# A helical minibinder against lumazine synthase

A tyrosine stands out from one helix of this site, offering an aromatic ring beside a patch of smaller nonpolar side chains. The target is 6,7-dimethyl-8-ribityllumazine synthase from Corynebacterium jeikeium, an enzyme of riboflavin biosynthesis.

Target sequence: MAHNGVADVQLKAGSAYGMTVAVISASWNADITDQLHEHSIAAAKEAGAQVSEWRVAGALELPVAVAAACKRFDAVVANGCVIQGETEHFRVVCDAVTYGLTRAGMDSGTPVGNGVLTVDTHEQAVDRAGGVDAKEDKGRDAAVAAIHTALVLRQIERGV

Starting binder, 63 residues: VLTLDEVDELERFRDDVIRRAEAVARKVRDEEKRERDLAELAFHRRSLQGMLDALRAEARAAQ

Predicted starting complex, target first:
Amino acid sequence: MAHNGVADVQLKAGSAYGMTVAVISASWNADITDQLHEHSIAAAKEAGAQVSEWRVAGALELPVAVAAACKRFDAVVANGCVIQGETEHFRVVCDAVTYGLTRAGMDSGTPVGNGVLTVDTHEQAVDRAGGVDAKEDKGRDAAVAAIHTALVLRQIERGV
Amino acid sequence: VLTLDEVDELERFRDDVIRRAEAVARKVRDEEKRERDLAELAFHRRSLQGMLDALRAEARAAQ
Repeated sequence: MAHNGVADVQLKAGSAYGMTVAVISASWNADITDQLHEHSIAAAKEAGAQVSEWRVAGALELPVAVAAACKRFDAVVANGCVIQGETEHFRVVCDAVTYGLTRAGMDSGTPVGNGVLTVDTHEQAVDRAGGVDAKEDKGRDAAVAAIHTALVLRQIERGV
Repeated sequence: VLTLDEVDELERFRDDVIRRAEAVARKVRDEEKRERDLAELAFHRRSLQGMLDALRAEARAAQ
């Protein structure tokens, strides 16, 4: 039984059988983004999805790549890591990425799981990337959210 | 492989995302930081143009 403010979303193994999922991750801050990427893939495969994966240079490249994937896949997961102390452009990058990922999903009707970490410190990013002793697993959670939303959309279309 | 129409749609989408980021950057009060932010966005626009050009070439070859 879960008590957190986030929906206690659990995917049954194989519940996404036949679903196509794209996992697209920025390469900047690779120690973080590699882990987000791998955890998203693992979650999608555990659910039974067919996974395709791509890497892009940075977070600002995510919206276009995700929008392209939204035209071909049942669900898309976007991962990245933007740390305030490492970029002078933090606010500009975070706003553009959030806007672009939201638009990609809304314009296509394809769910987009947002695994882009926007944090103040590298330690905060490590704590959310699902490693040993991490508090959160953002890469996994983003994949679960995208797949669950895709399943809900199928139910809405069936009227159930 | 995307169609040429789909690549055109992505190009308009890229322009919209960058235009929004430029609007945010123009509100930066420090002139030197504002100029750096806008130059960074111009670089990313060119980088994304390379991706779009490659997608368009692939779409044309698939005709």

The binder began with two helices across the site. On helix 1, L10, F13 and V17 covered a surface running from the target's A68 past P63 to that tyrosine, Y99, while E6 and E9 paired with the target's R72 and K71. Helix 2 ran from the target's E88 and H89 loop toward its L60, E61 and V64.

All structures and changes in binding described here came from computation, not experiment. Each variant was made from, and compared with, the template, meaning the best design up to that point.

## The binder's ends and the basic rim

L52F, late in helix 2, gave a large predicted loss. Leucine had only grazed the target's V64, and phenylalanine packed against it, but the binder's D16 lost its hold on the target's Y99. The extra bulk may have disturbed the fit elsewhere.

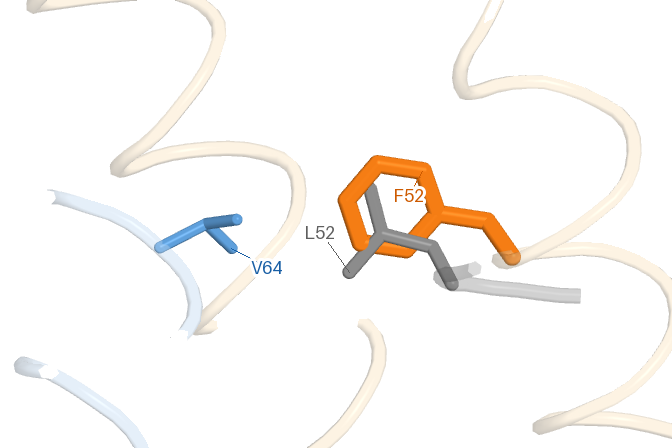
L52F beside the target's V64, with the old side chain in gray, the new one in orange and the target in blue. The close-ups each come from a single predicted structure, whose polar contacts are dashed; a bond that most other predictions lack is treated as absent in the text.

With E6N in helix 1, predicted affinity was far lower. Asparagine still lay against the target's K71 but, being neutral, could not keep the salt bridge to R72. The binder's R20 also lost its pairing with the target's D95.

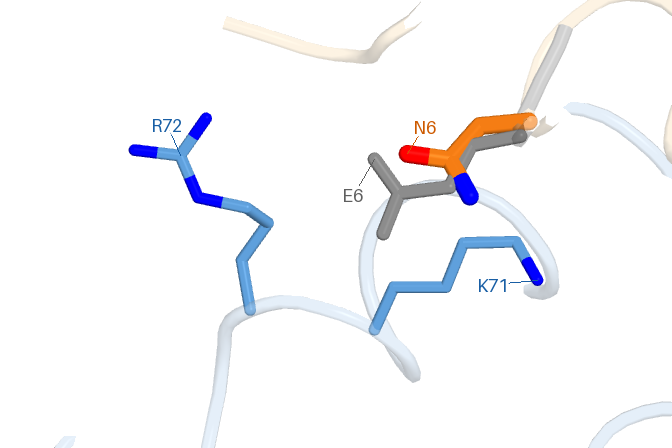
E6N with the target's K71 and R72.

L2W, in the N-terminal loop, was expected to reduce affinity sharply. Tryptophan turned glancing contacts with the target's A68 and K71 into packing, while the binder's E6 and L10 stopped packing against K71. The indole may have crowded them out.

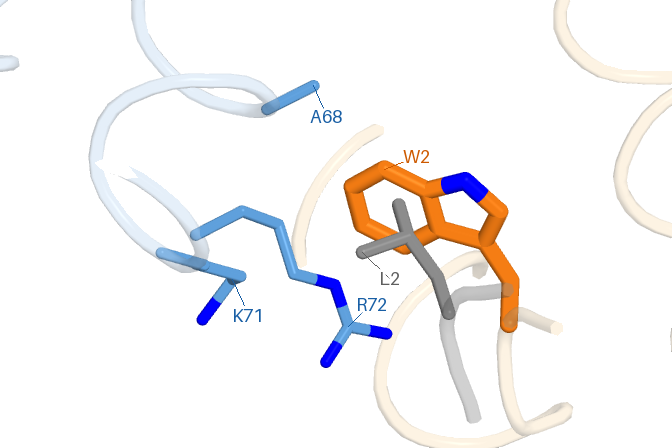
L2W near the target's A68, K71 and R72.

T3V left predicted affinity about the same. Threonine and the similarly sized valine both just brushed the target's R72, suggesting that the hydroxyl at this loop position mattered little. The mutation was not kept.

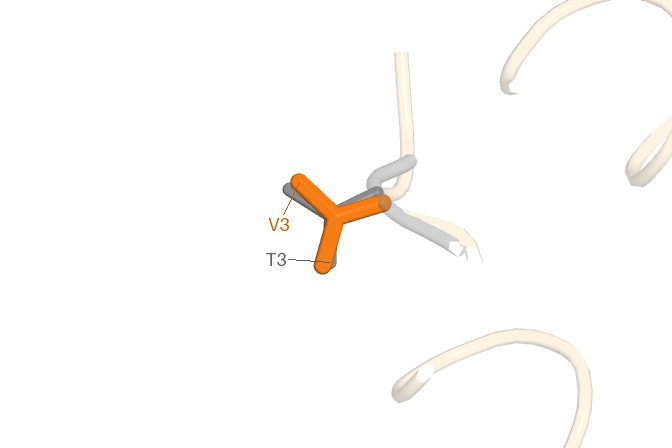
T3V, with no target residue close enough to draw.

## The face of helix 1

F13V brought a predicted loss. Phenylalanine had spanned the target's P63, V64, A67, G100, R103 and A104, whereas valine reached only P63. A short branched side chain was probably too small to fill the space between these target helices.

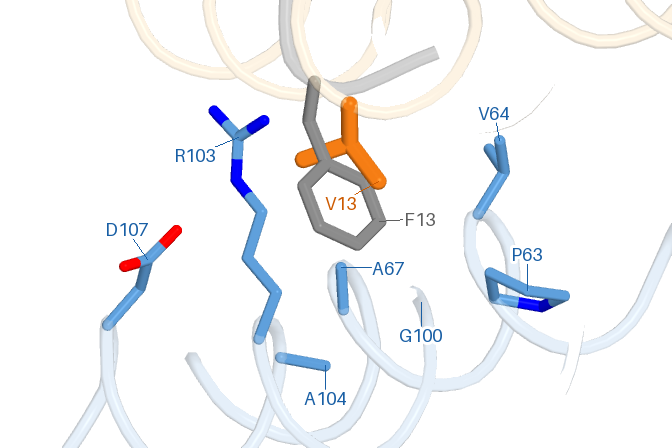
F13V among the target's P63, V64, A67, G100, R103, A104 and D107.

V24L, farther along helix 1, brought a predicted gain. Valine had rested on the target's V92, and the longer leucine reached D95 instead, while the binder's L41 eased away from V92. Added reach may have helped, though this exchange did not clearly explain the gain. The variant became the template.

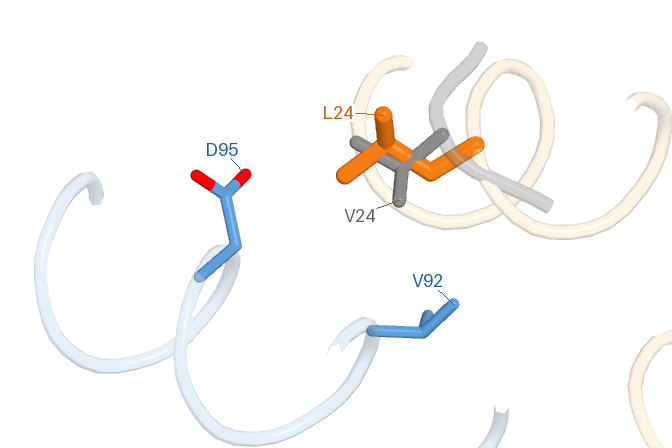
V24L with the target's V92 and D95.

## The face of helix 2

L52F, now made alongside L24, lowered predicted affinity greatly. The ring again made closer contact with the target's V64, but the binder's R14 and L48 lost theirs, and L48 also left the target's E61. One contact seemed to come at the expense of its neighbors.

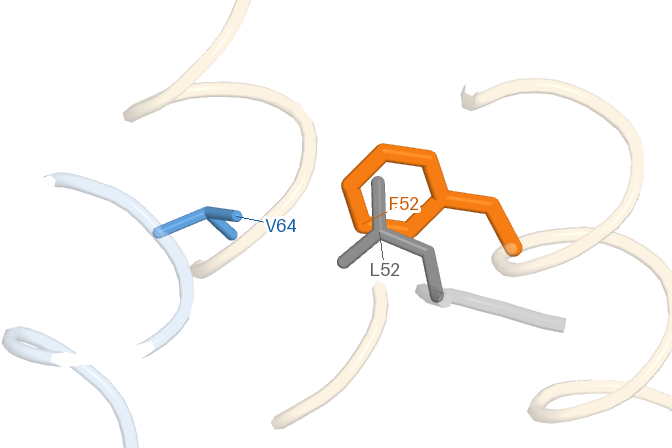
L52F next to the target's V64.

F43M made no appreciable difference to predicted affinity. Neither the ring nor the flexible methionine held a lasting contact with the target, and the template kept F43.

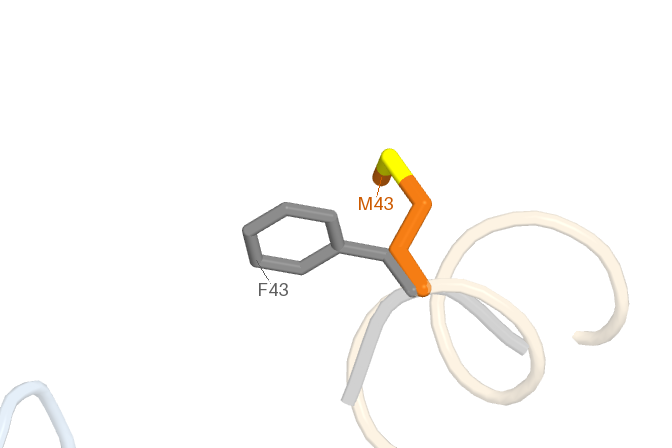
F43M, with no target residue within drawing distance.

L41Q produced a large predicted loss. Both side chains only skimmed the target's L60 and V92, so direct contacts did not account for it. A polar amide may have been poorly suited to these nonpolar surroundings, or to packing within the binder.

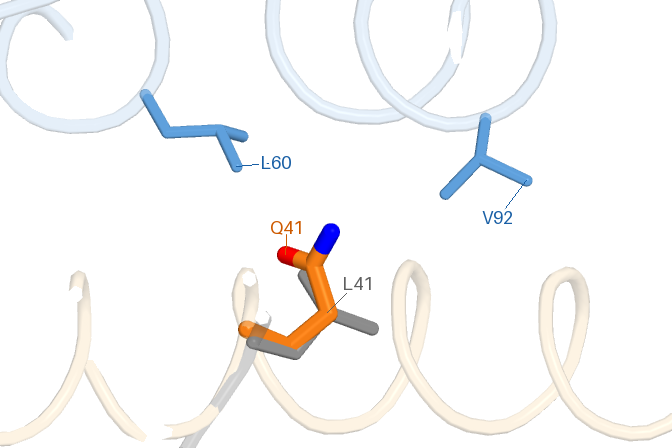
L41Q near the target's L60 and V92.

Predicted affinity was much lower for L52Q. Glutamine gave up leucine's light touch on the target's V64, and the binder's M51 lost V64 too. Together with the phenylalanine results, this suggested a need for a nonpolar side chain of moderate size.

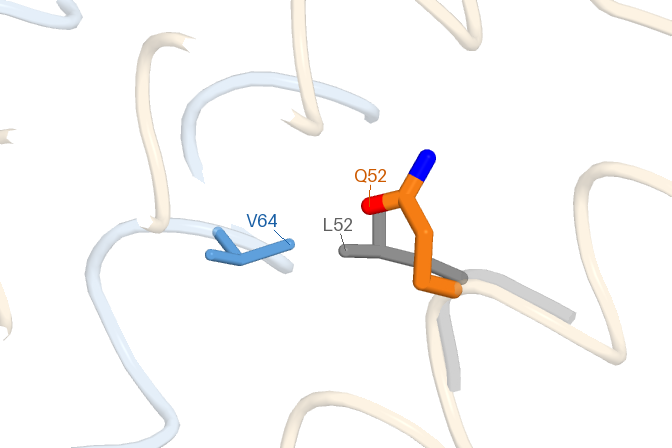
L52Q and the target's V64.

L48F was expected to reduce affinity substantially. Leucine had sat against the target's E61 and V64. The variant could not be placed reliably on the target, so its contacts were unknown, and crowding by the ring was only a possible cause.

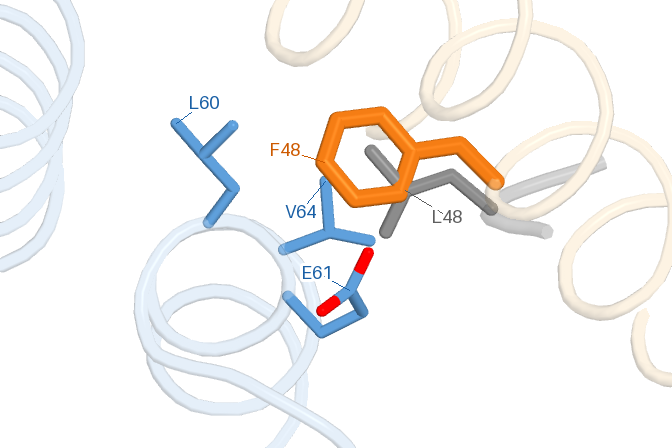
L48F with the target's L60, E61 and V64.

## The target's histidine loop

E40I, in helix 2, was roughly neutral for predicted affinity and was not carried forward. Isoleucine kept glutamate's packing against the target's H89 but could not make its hydrogen bond. Renewed contact between the binder's L41 and the target's V92 may have compensated.

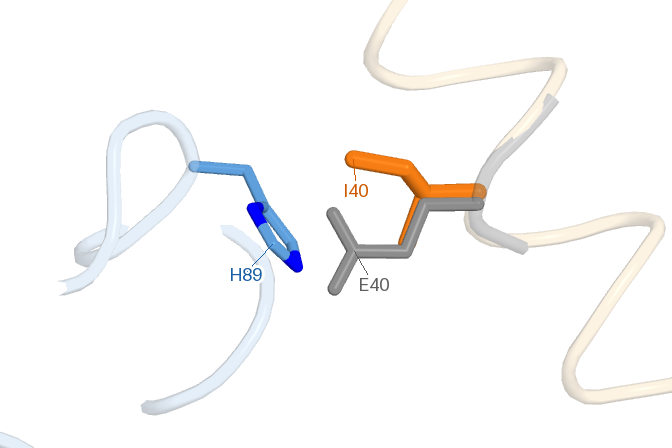
E40I beside the target's H89.

D37E, a turn earlier, was expected to enhance affinity. Aspartate had simply leaned on the target's H89, while glutamate, one methylene longer, added a hydrogen bond to it. The new carboxylate came near the target's like-charged E86, but the binder's R36 formed a salt bridge with E86, perhaps offsetting the repulsion. D37E joined V24L in the template.

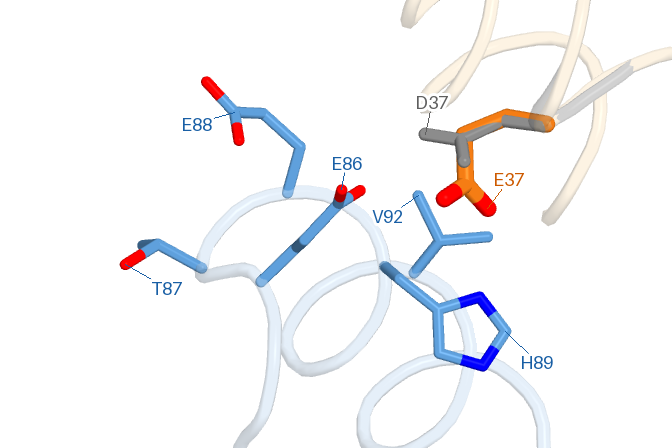
D37E with the target's E86, T87, E88, H89 and V92.

## From the basic rim across the nonpolar patch

E9K, in helix 1, caused a large predicted loss. Reversing the charge removed the salt bridge to the target's K71, and lysine found no stable partner. The binder's E6 also lost the target's R72, and L2 loosened, consistent with repulsion along this positive rim.

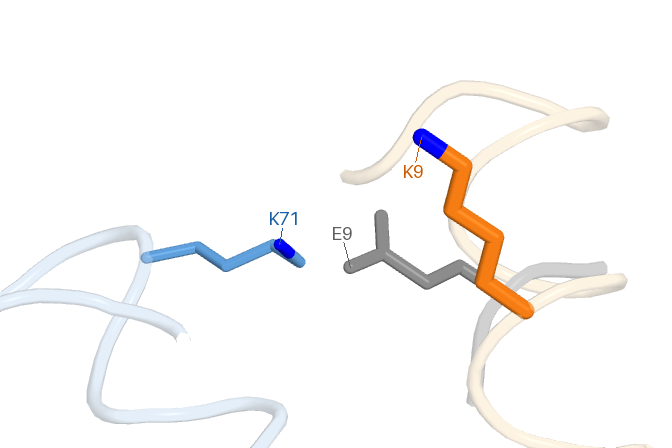
E9K near the target's K71.

L52Y left predicted affinity far lower. Tyrosine pressed on the target's V64, which leucine had scarcely reached, and the binder shifted, taking its V1 and L2 off the target's R72. New salt bridges formed elsewhere, but an aromatic ring again appeared to fit this position poorly.

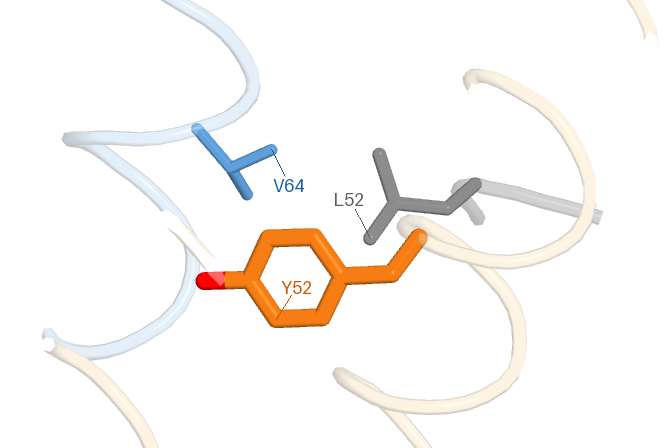
L52Y beside the target's V64.

For A21I, in helix 1, the predicted loss was large. Alanine had lightly touched the target's V92 and A96. Isoleucine settled on A96, but the binder's V17 lost that contact, and its D16 and R20 lost contacts with the target's Y99 and D95, respectively. The branched side chain may have propped the helix away.

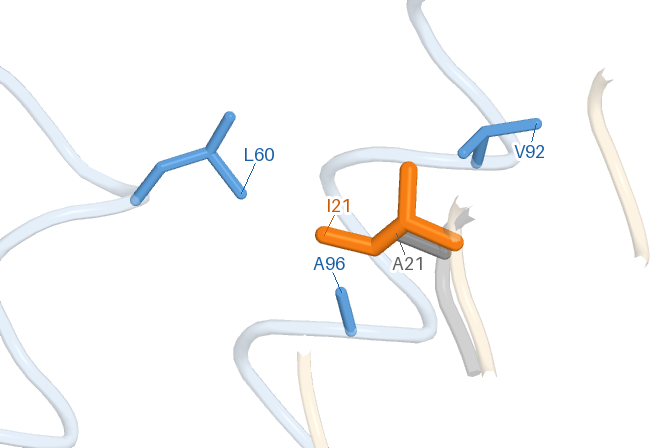
A21I among the target's L60, V92 and A96.

E6W was expected to reduce affinity greatly. Tryptophan lay against the target's A67 and K71, without glutamate's salt bridge to R72. The binder moved, loosening its N-terminus and bringing its E9 near the target's acidic D107. As with asparagine, losing the negative charge was a likely cost.

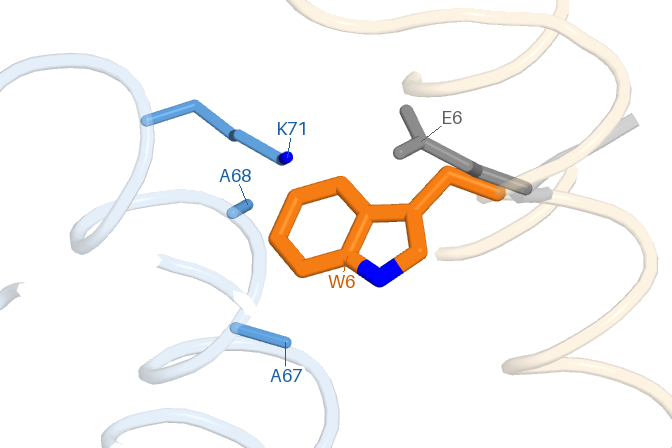
E6W with the target's A67, A68 and K71, the old binder overlaid on the new pose.

With F13W, predicted affinity was higher. Tryptophan kept phenylalanine's contact with the target's P63 and traded the others for A96 and Y99. It also hydrogen-bonded to the A96 backbone, which an indole NH can do and a phenyl ring cannot. The binder shifted, pairing its E6 with the target's K71 and its E9 with the target's R103, although E9 neared the acidic D107 and the N-terminus left R72. Given the valine result, a large ring probably suited this position, with the hydrogen bond a possible further benefit. The mutation was kept.

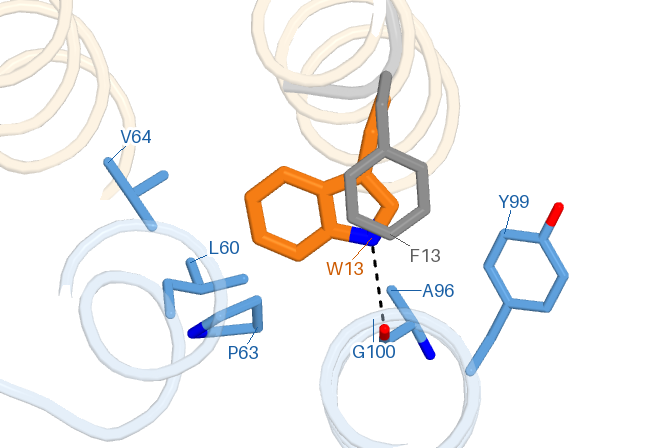
F13W with the target's L60, P63, V64, A96, Y99 and G100, the old binder overlaid on the new pose.

## The whole interface

The best design was F13W+V24L+D37E, with a confidently modelled interface and far higher predicted affinity than the start.

Final binder: VLTLDEVDELERWRDDVIRRAEALARKVRDEEKRERELAELAFHRRSLQGMLDALRAEARAAQ

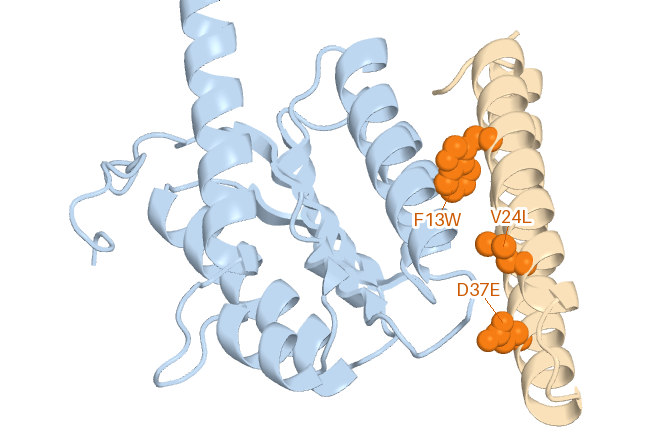
The final complex, with the target in pale blue, the binder in pale orange and the side chains that differ from the start as orange spheres.

The predictions favored a large aromatic at binder position 13, with tryptophan the best of those tried, lying against the target's P63, A96 and Y99. Around it, the binder's L10, V17, L48 and M51 covered the nonpolar surface near the target's L60 and V64, while the binder's H44 and S47 hydrogen-bonded to the target's E61.

Near the target's loop, they favored leucine at binder position 24 and glutamate at 37, each slightly longer than the original. In the final pose, L24 met the target's H89 and V92, and E37 hydrogen-bonded to the backbone of the target's E88. At the basic rim, they favored acids at binder positions 6 and 9, whose partners changed with the pose.

The predictions argued against removing those charges, shrinking position 13, adding bulk at 2, 21, 48 or 52, and placing glutamine at 41 or 52. The mutations tried at 3, 40 and 43 were tolerated. A faint contact did not reliably mark spare room, since larger side chains at such positions often gained packing locally while other contacts were lost.